Target, a DUF4397 domain-containing protein from Clostridia: MFGNECCQQIVSILTDNGVVNFIISPNTYVVNEKRLRRGMNVAAFYDVNLPVPLIYPPQYQAVIITEKRPQENVMVDYFNNRLEAVNNSLKLNVGRGTDVVTPNGQRFTCNLRNRLLIVFYGATTRSIPPQTTPDKIIVMC

Starting binder, a nanobody: EVQLVESGGGLVQAGESLRLSCAASGSTISNSPGGWYRQPPGKQREGVAAITGRGSTQYAESVKGRFAISKANAKNTVYLQMNSLRPEDTAVYYCKVPIGYGIYWGQGTQVTVSS

In silico complex, binder last:
């Protein structure tokens, strides 16, 4: 299957563990349609179940990328019937102030259970799993 | 704190086998992909083998049929079985595991294959 290189870009992200490259394509969800710029603080996510090229620095197909504030945490995962992420890494206590939308910004009013969610949050409890009242959830239907 | 510790390297003769282990601590790797990279002397790091979260494997052409990657979730460990070793397999071998919010690398284990 041939790709269209003009429709793809590579973003190099400096992490604490070295440089990681992400391919941005027309299938990549860029939150708020933000044009990515050098020096922007971002969170980027790929599908761990898909094969990746065996090259260095590591290179992944970006599924989701978003600008993030330095004090902000962003998580993308499936959340179960109890709003717990896979591997029990986070539990959501959705509050009245939580902005819940679909990717185009429309308000989402159905239940959040058993869905892929992009979660923007600050503090968590010290429990297991850590719990948070997120600031924003994007529901990836 | 998440750590990856590689072991199993050493000095071997061409044609022999080694098994590398990459033990993770501080988090589970049960849904994580894993990978092995190597850096030959004087060359840049290159990918050797990868396993997806569901267990599908990939290999560099130079090692296909000789190397096998696996993951033992109960032991929180990624393995690289290296058979029919050649002098050109000499390198520092690094494991890579994306875990939770990070992509983690081990510190490396030396494999030296003499002719």
């Amino acid at each position: 299957m041939f790709g269209n290189e003009c429709c793809q870009q590579i973003v190099s992200i400096l992490t604490d563990n070295g440089v990681v490259n992400f391919i941005i394509s027309p299938n990549t969800y860029v939150v708020n349609e933000k044009r990515l710029r050098r020096g922007m603080n971002v969170a980027a996510f790929y599908d761990v179940n898909l094969p990746v090229p065996l090259i260095y620095p590591p290179q992944y197909q970006a599924v989701i990328i978003t600008e993030k504030r330095p004090q902000e945490n962003v998580m993308v995962d499936y959340f179960n019937n109890r709003l717990e992420a896979v591997n029990n890494s986070l539990k959501l206590n959705v509050g009245r102030g939580t902005d819940v939308v679909t990717p185009n910004g429309q308000r989402f009013t159905c239940n959040l259970r058993n869905r892929l969610l992009i979660v923007f949050y600050g503090a968590t409890t010290r429990s297991i799993p850590p719990q948070t009242t997120p600031d924003k959830i994007i529901v990836m239907c | 704190e998440v750590q990856l510790v590689e072991s199993g390297g050493g000095l071997v003769q061409a044609g022999e086998s080694l098994r590398l282990s990459c033990a993770a601590s501080g988090s589970t790797i049960s849904n994580s992909p894993g990978g092995w990279y190597r850096q030959p002397p004087g060359k840049q790091r290159e990918g050797v083998a990868a396993i997806t979260g569901r267990g599908s494997t990939q290999y560099a052409e130079s090692v296909k049929g000789r190397f096998a990657i696996s993951k033992a979730n109960a032991k929180n460990t990624v393995y690289l079985q290296m058979n029919s070793l050649r002098p050109e397999d000499t390198a520092v071998y690094y494991c890579k595991v994306p875990i939770g919010y990070g992509i983690y690398w081990g510190q490396g284990t030396q494999v030296t294959v003499s002719s």

The site consisted mostly of target loops, including a largely nonpolar, proline-rich stretch from Y46 to P58, along with the strand residues V20, Y60, V74 and M75. Residues are numbered sequentially along each chain, without an antibody numbering scheme. Every structure and binding effect was computed, and none was measured.

## Candidate 1: P98L

The CDR3 mutation P98L weakened the modelled interaction, so the starting nanobody remained the reference, the best design so far. Neither version could be placed reliably on the target, so contacts could not explain the result.

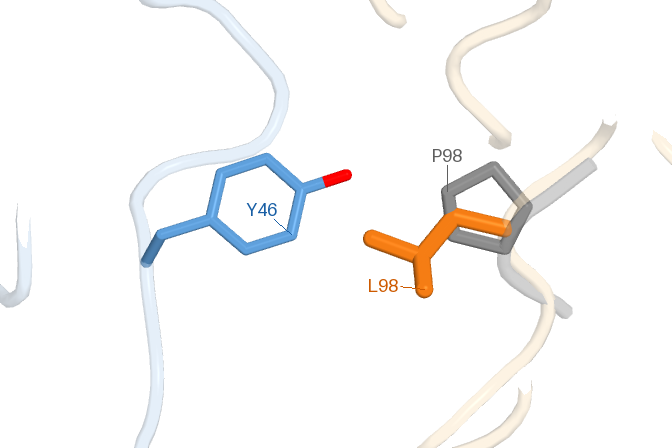
P98L beside target Y46, with the old side chain in gray, the new one in orange and the target in blue. The close-ups each come from a single predicted structure, whose polar contacts are dashed; the discussion ignores those that don't recur across predictions.

## Candidate 2: A50Q

A50Q, in CDR2, was expected to enhance affinity and became the reference. The glutamine hydrogen-bonded to the backbone of target V52 and rested against V52 and L54. A neutral amide can satisfy exposed backbone in a greasy loop, but with no reliable earlier structure, the source of the gain was uncertain.

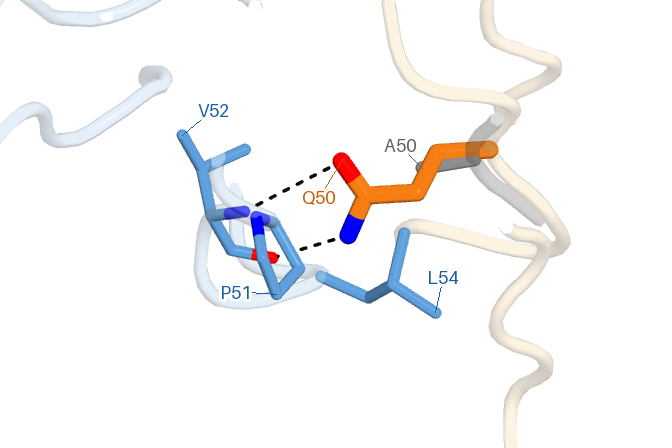
A50Q with target P51, V52 and L54.

## Candidate 3: R54T and Y101A

Pairing R54T in CDR2 with Y101A in CDR3 left predicted affinity about the same, and neither was kept. Threonine still lay against target N49 but lacked R54's backbone hydrogen bond to it. Alanine gave up the tyrosine's packing with target F45 and V74 and its hydrogen bond to the V74 backbone. Those contacts apparently contributed little, unless the mutations offset each other.

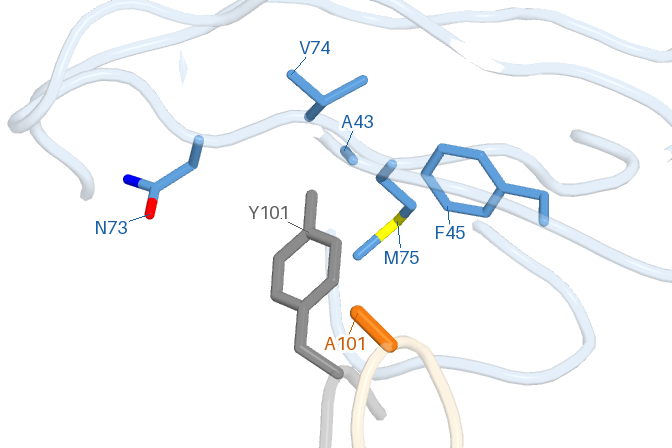
Y101A with target residues including F45, V74 and M75.

## Candidate 4: G100Q

With G100Q in CDR3, the modelled interaction got stronger, and the mutation joined the reference. Glycine had made no lasting contact, whereas glutamine grazed target M75 and S89. Such light contact hardly explained the gain; replacing a flexible glycine may also have steadied the loop.

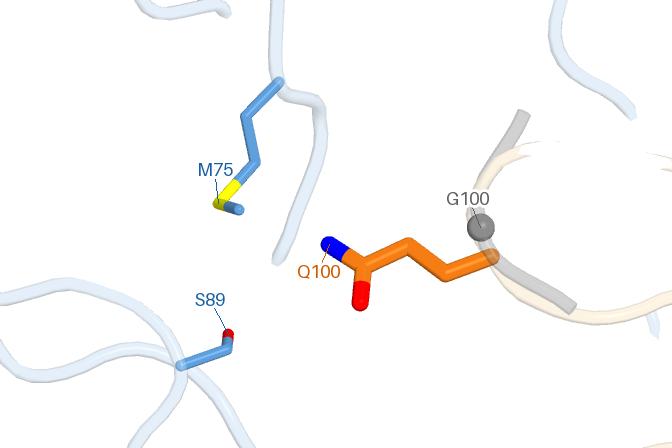
G100Q near target M75 and S89.

## Candidate 5: Q50D

Q50D, in CDR2, was expected to reduce affinity and was dropped. Aspartate still touched target V52 but lost the hydrogen bond to its backbone and the packing with target P51 and L54. Binder T52 also left target P51, and new contacts from binder Y37, Q58 and K96 did not compensate. A plausible cost was placing a negative charge, which prefers water, against a nonpolar loop.

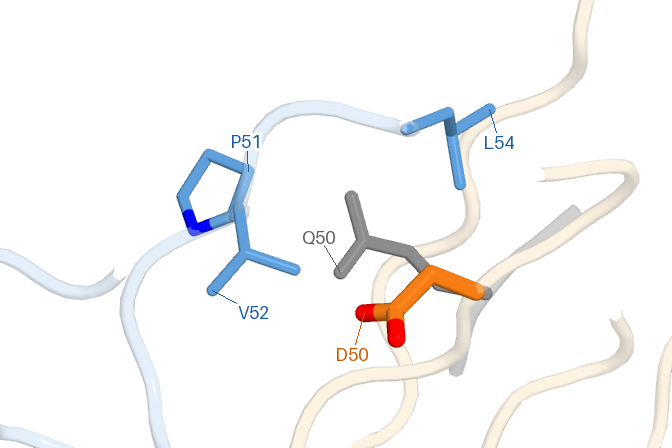
Q50D alongside target P51, V52 and L54.

## Candidate 6: S30R, P98D and Y104R

This candidate combined S30R in CDR1 with P98D and Y104R in CDR3. The modelled interaction strengthened, and all three entered the reference.

Where proline had only leaned against target Y46, D98 packed with and hydrogen-bonded to target Y46 and Y60. Tyrosine hydroxyls are good donors for a carboxylate, so here the charge had partners. Binder residue 104 touched target N17 before and after, while residue 30 had no stable contact in either form. D98 was the likeliest contributor, though this candidate could not separate the three.

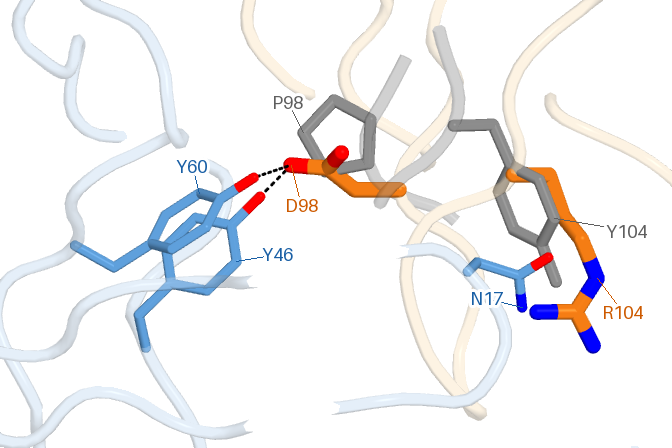
P98D and Y104R with target N17, Y46 and Y60.

## Candidate 7: G53A and Y101E

Together, G53A in CDR2 and Y101E in CDR3 were expected to enhance affinity, and both were carried forward. A53 preserved the main-chain hydrogen bond with target V48 and added packing against it. Binder Y101 had by now only skimmed target M75 and Y121, and glutamate found no lasting partner. The backbone of binder I103 lost its hydrogen bond to target N17.

A methyl group beside a valine offered a reasonable explanation, but trading a little-used aromatic ring for a water-loving side chain could also have mattered.

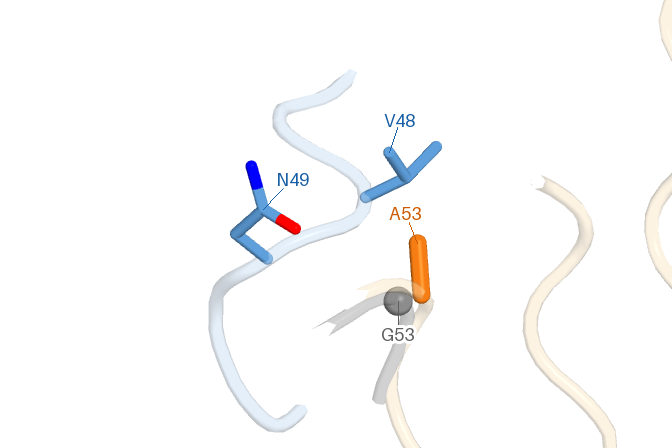
G53A beside target V48 and N49.

## Candidate 8: Y59W and R104S

Y59W in CDR2 and R104S in CDR3 made the modelled interaction weaker, and the reference stood. Tryptophan, like tyrosine, merely brushed target L54. Serine lost the arginine's contact with target N17, although binder I103 regained its backbone bond there and reached target Y60. Position 104 may have needed a long side chain, but the tryptophan could not be cleared of blame.

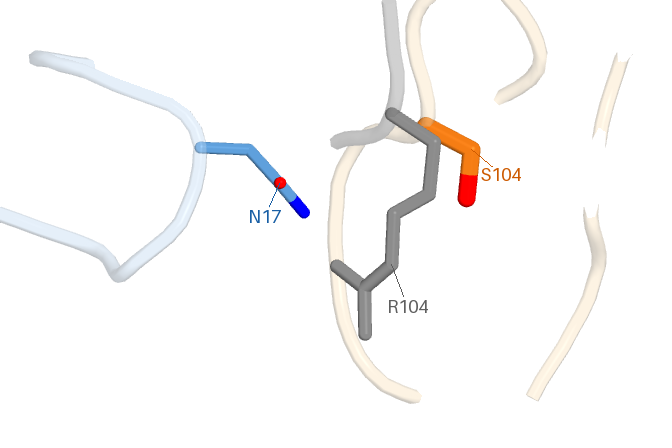
R104S with target N17.

## Candidate 9: D98T

On its own, D98T in CDR3 was expected to reduce affinity, so aspartate stayed. Threonine remained against target Y46 but lost contact with target Y60 and hydrogen-bonded to neither. Binder I103 picked up packing with that Y60 without making up the loss. This suggested that the tyrosines favored a carboxylate over a short, neutral hydroxyl side chain.

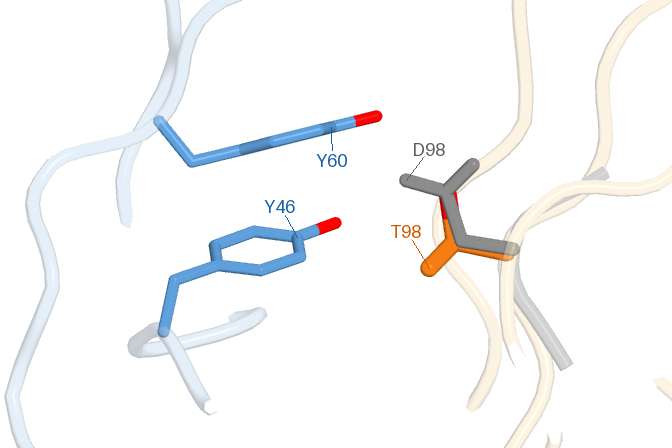
D98T with target Y46 and Y60.

## Candidate 10: A53K

Predicted affinity was essentially unchanged by A53K in CDR2, and the reference kept alanine. Lysine retained the main-chain bond and packing with target V48 and added a hydrogen bond to target N87. That bond may have only repaid the cost of ordering a flexible side chain and drawing it from water.

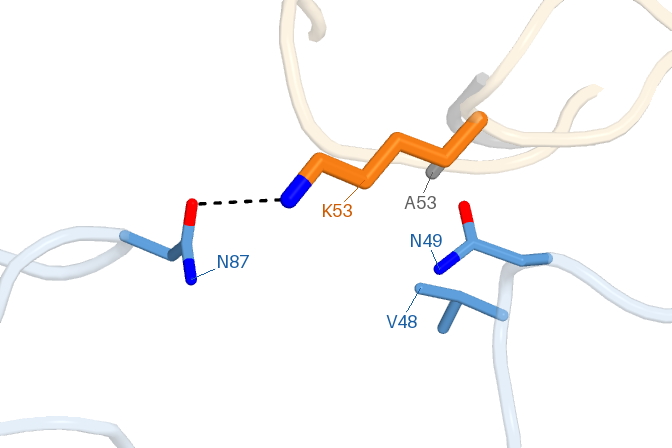
A53K near target V48, N49 and N87.

## Candidate 11: D98G

After D98G in CDR3, the modelled interaction became far weaker, and the mutation was discarded. Glycine kept only a glancing contact with target Y46, losing the hydrogen bonds and close packing with Y46 and Y60. Binder R104 also left target N17, while binder P33, Y37 and Q58 gained contacts. The larger penalty than with threonine probably reflected the missing side chain, and perhaps a looser CDR3.

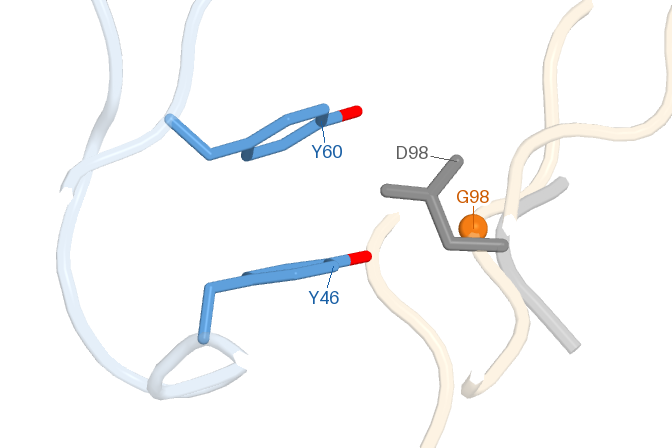
D98G with target Y46 and Y60.

## Candidate 12: Q50A

Q50A restored the original CDR2 residue with no appreciable effect on predicted affinity, so glutamine remained. Alanine lost the hydrogen bond and packing with target V52 and only just reached target L54. However, binder Q58 now bonded to the V52 backbone, and binder P33 met target Y46. These contacts, or the mutations adopted since candidate 2, may have made a once helpful glutamine dispensable.

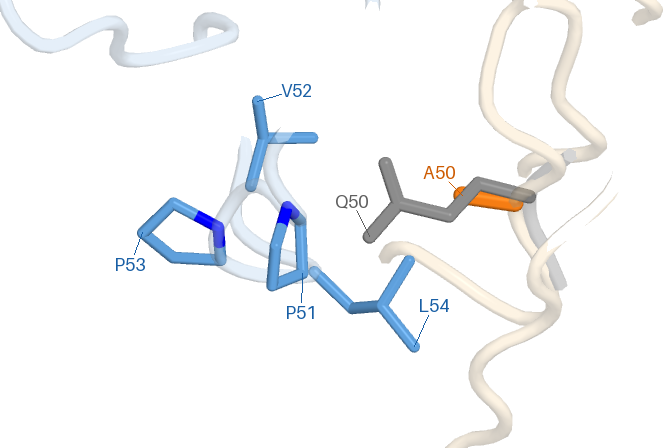
Q50A along target P51, V52, P53 and L54.

## Candidate 13: K96R

The modelled interaction held steady with K96R in CDR3, which was not adopted. Lysine's hydrogen bond to target Y60 gave way to faint contacts with target Y46, V52, P58 and Y60. Binder P33 gained packing with target Y46, while binder Y37 lost its bond to the backbone of target I55. The exchanges seemed to balance, with either positive side chain tolerated.

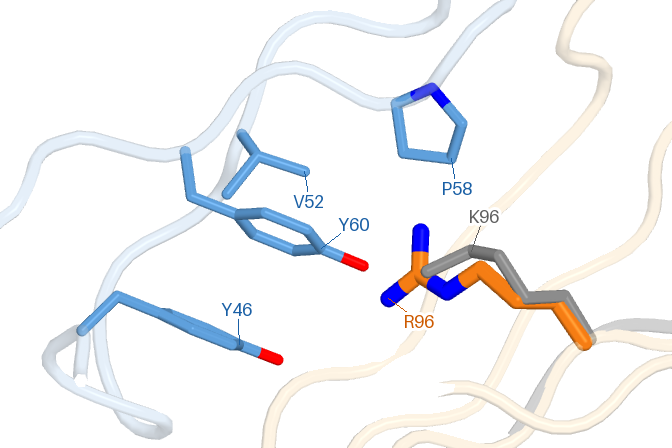
K96R among target Y46, V52, P58 and Y60.

## Candidate 14: N31S

N31S, in CDR1, was expected to leave affinity much as it was, and the reference did not change. Both residues sat against target N87, and serine added a hydrogen bond to it. Such a bond may gain little when it replaces bonds to water.

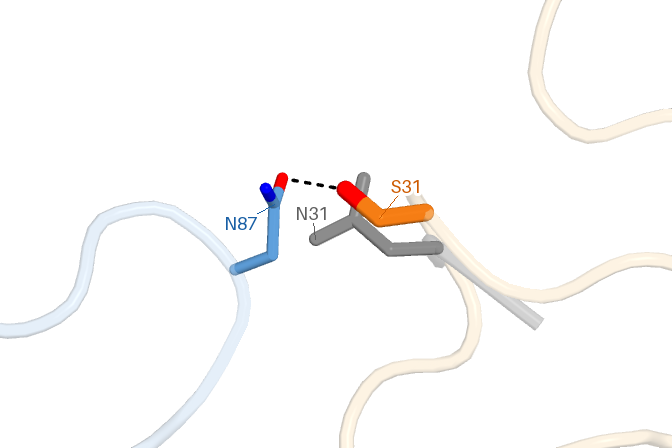
N31S beside target N87.

## Candidate 15: R54S

R54S in CDR2 made no clear difference to the modelled interaction and was not retained. Serine preserved both the packing and the backbone hydrogen bond with target N49, suggesting that arginine's length and charge were unnecessary.

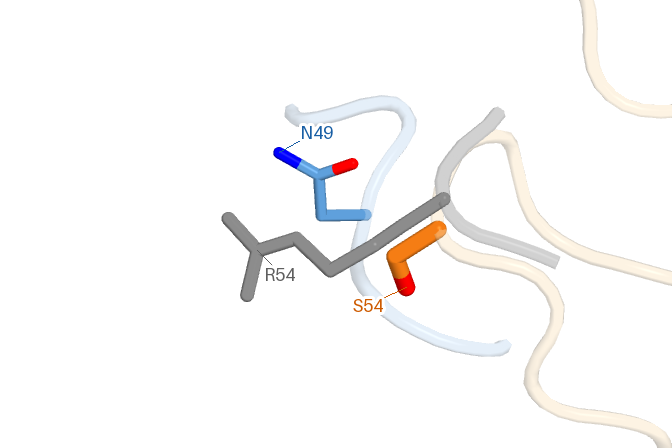
R54S beside target N49.

## The final design

Candidate 7 was the best overall, carrying S30R, A50Q, G53A, P98D, G100Q, Y101E and Y104R. Its modelled interaction was far stronger than the starting nanobody's, and its interface was predicted with confidence.

Final sequence: EVQLVESGGGLVQAGESLRLSCAASGSTIRNSPGGWYRQPPGKQREGVAQITARGSTQYAESVKGRFAISKANAKNTVYLQMNSLRPEDTAVYYCKVDIQEGIRWGQGTQVTVSS

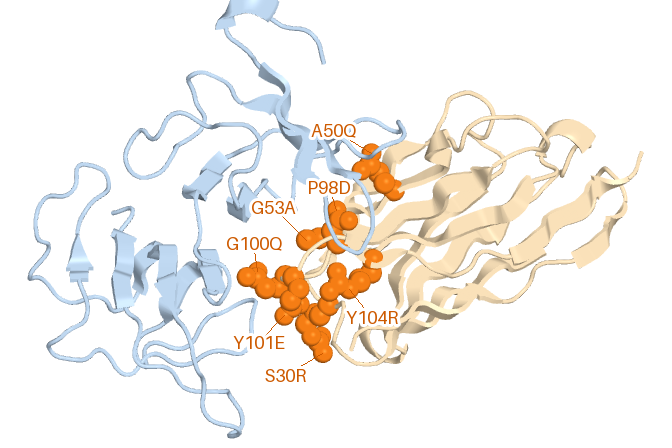
The final complex, with the target pale blue, the binder pale orange and side chains that differ from the start as orange spheres.

## What the predictions favored

The clearest preference was for aspartate at binder position 98, hydrogen-bonded to target Y46 and Y60. Glutamine was favored over glycine at 100, and in the final model it bonded to the backbone of target V74 and lay against M75 and N88. Binder Y37, R45, I103 and W105 gathered around target V20, I55, Y56 and P58, though these positions were never varied.

CDR2 followed the target loop from V48 to L54, relying on packing and backbone hydrogen bonds. There, the predictions favored an uncharged residue at binder position 50 and accepted alanine or lysine at 53 and arginine or serine at 54. Positions 31 and 96 tolerated the substitutions tried. A long side chain at 104, reaching target N17, looked useful, but like R30 and E101 it was only tested in combination.

The predictions argued against aspartate at binder position 50, the pairing of Y59W with R104S, and leucine, threonine or especially glycine at 98.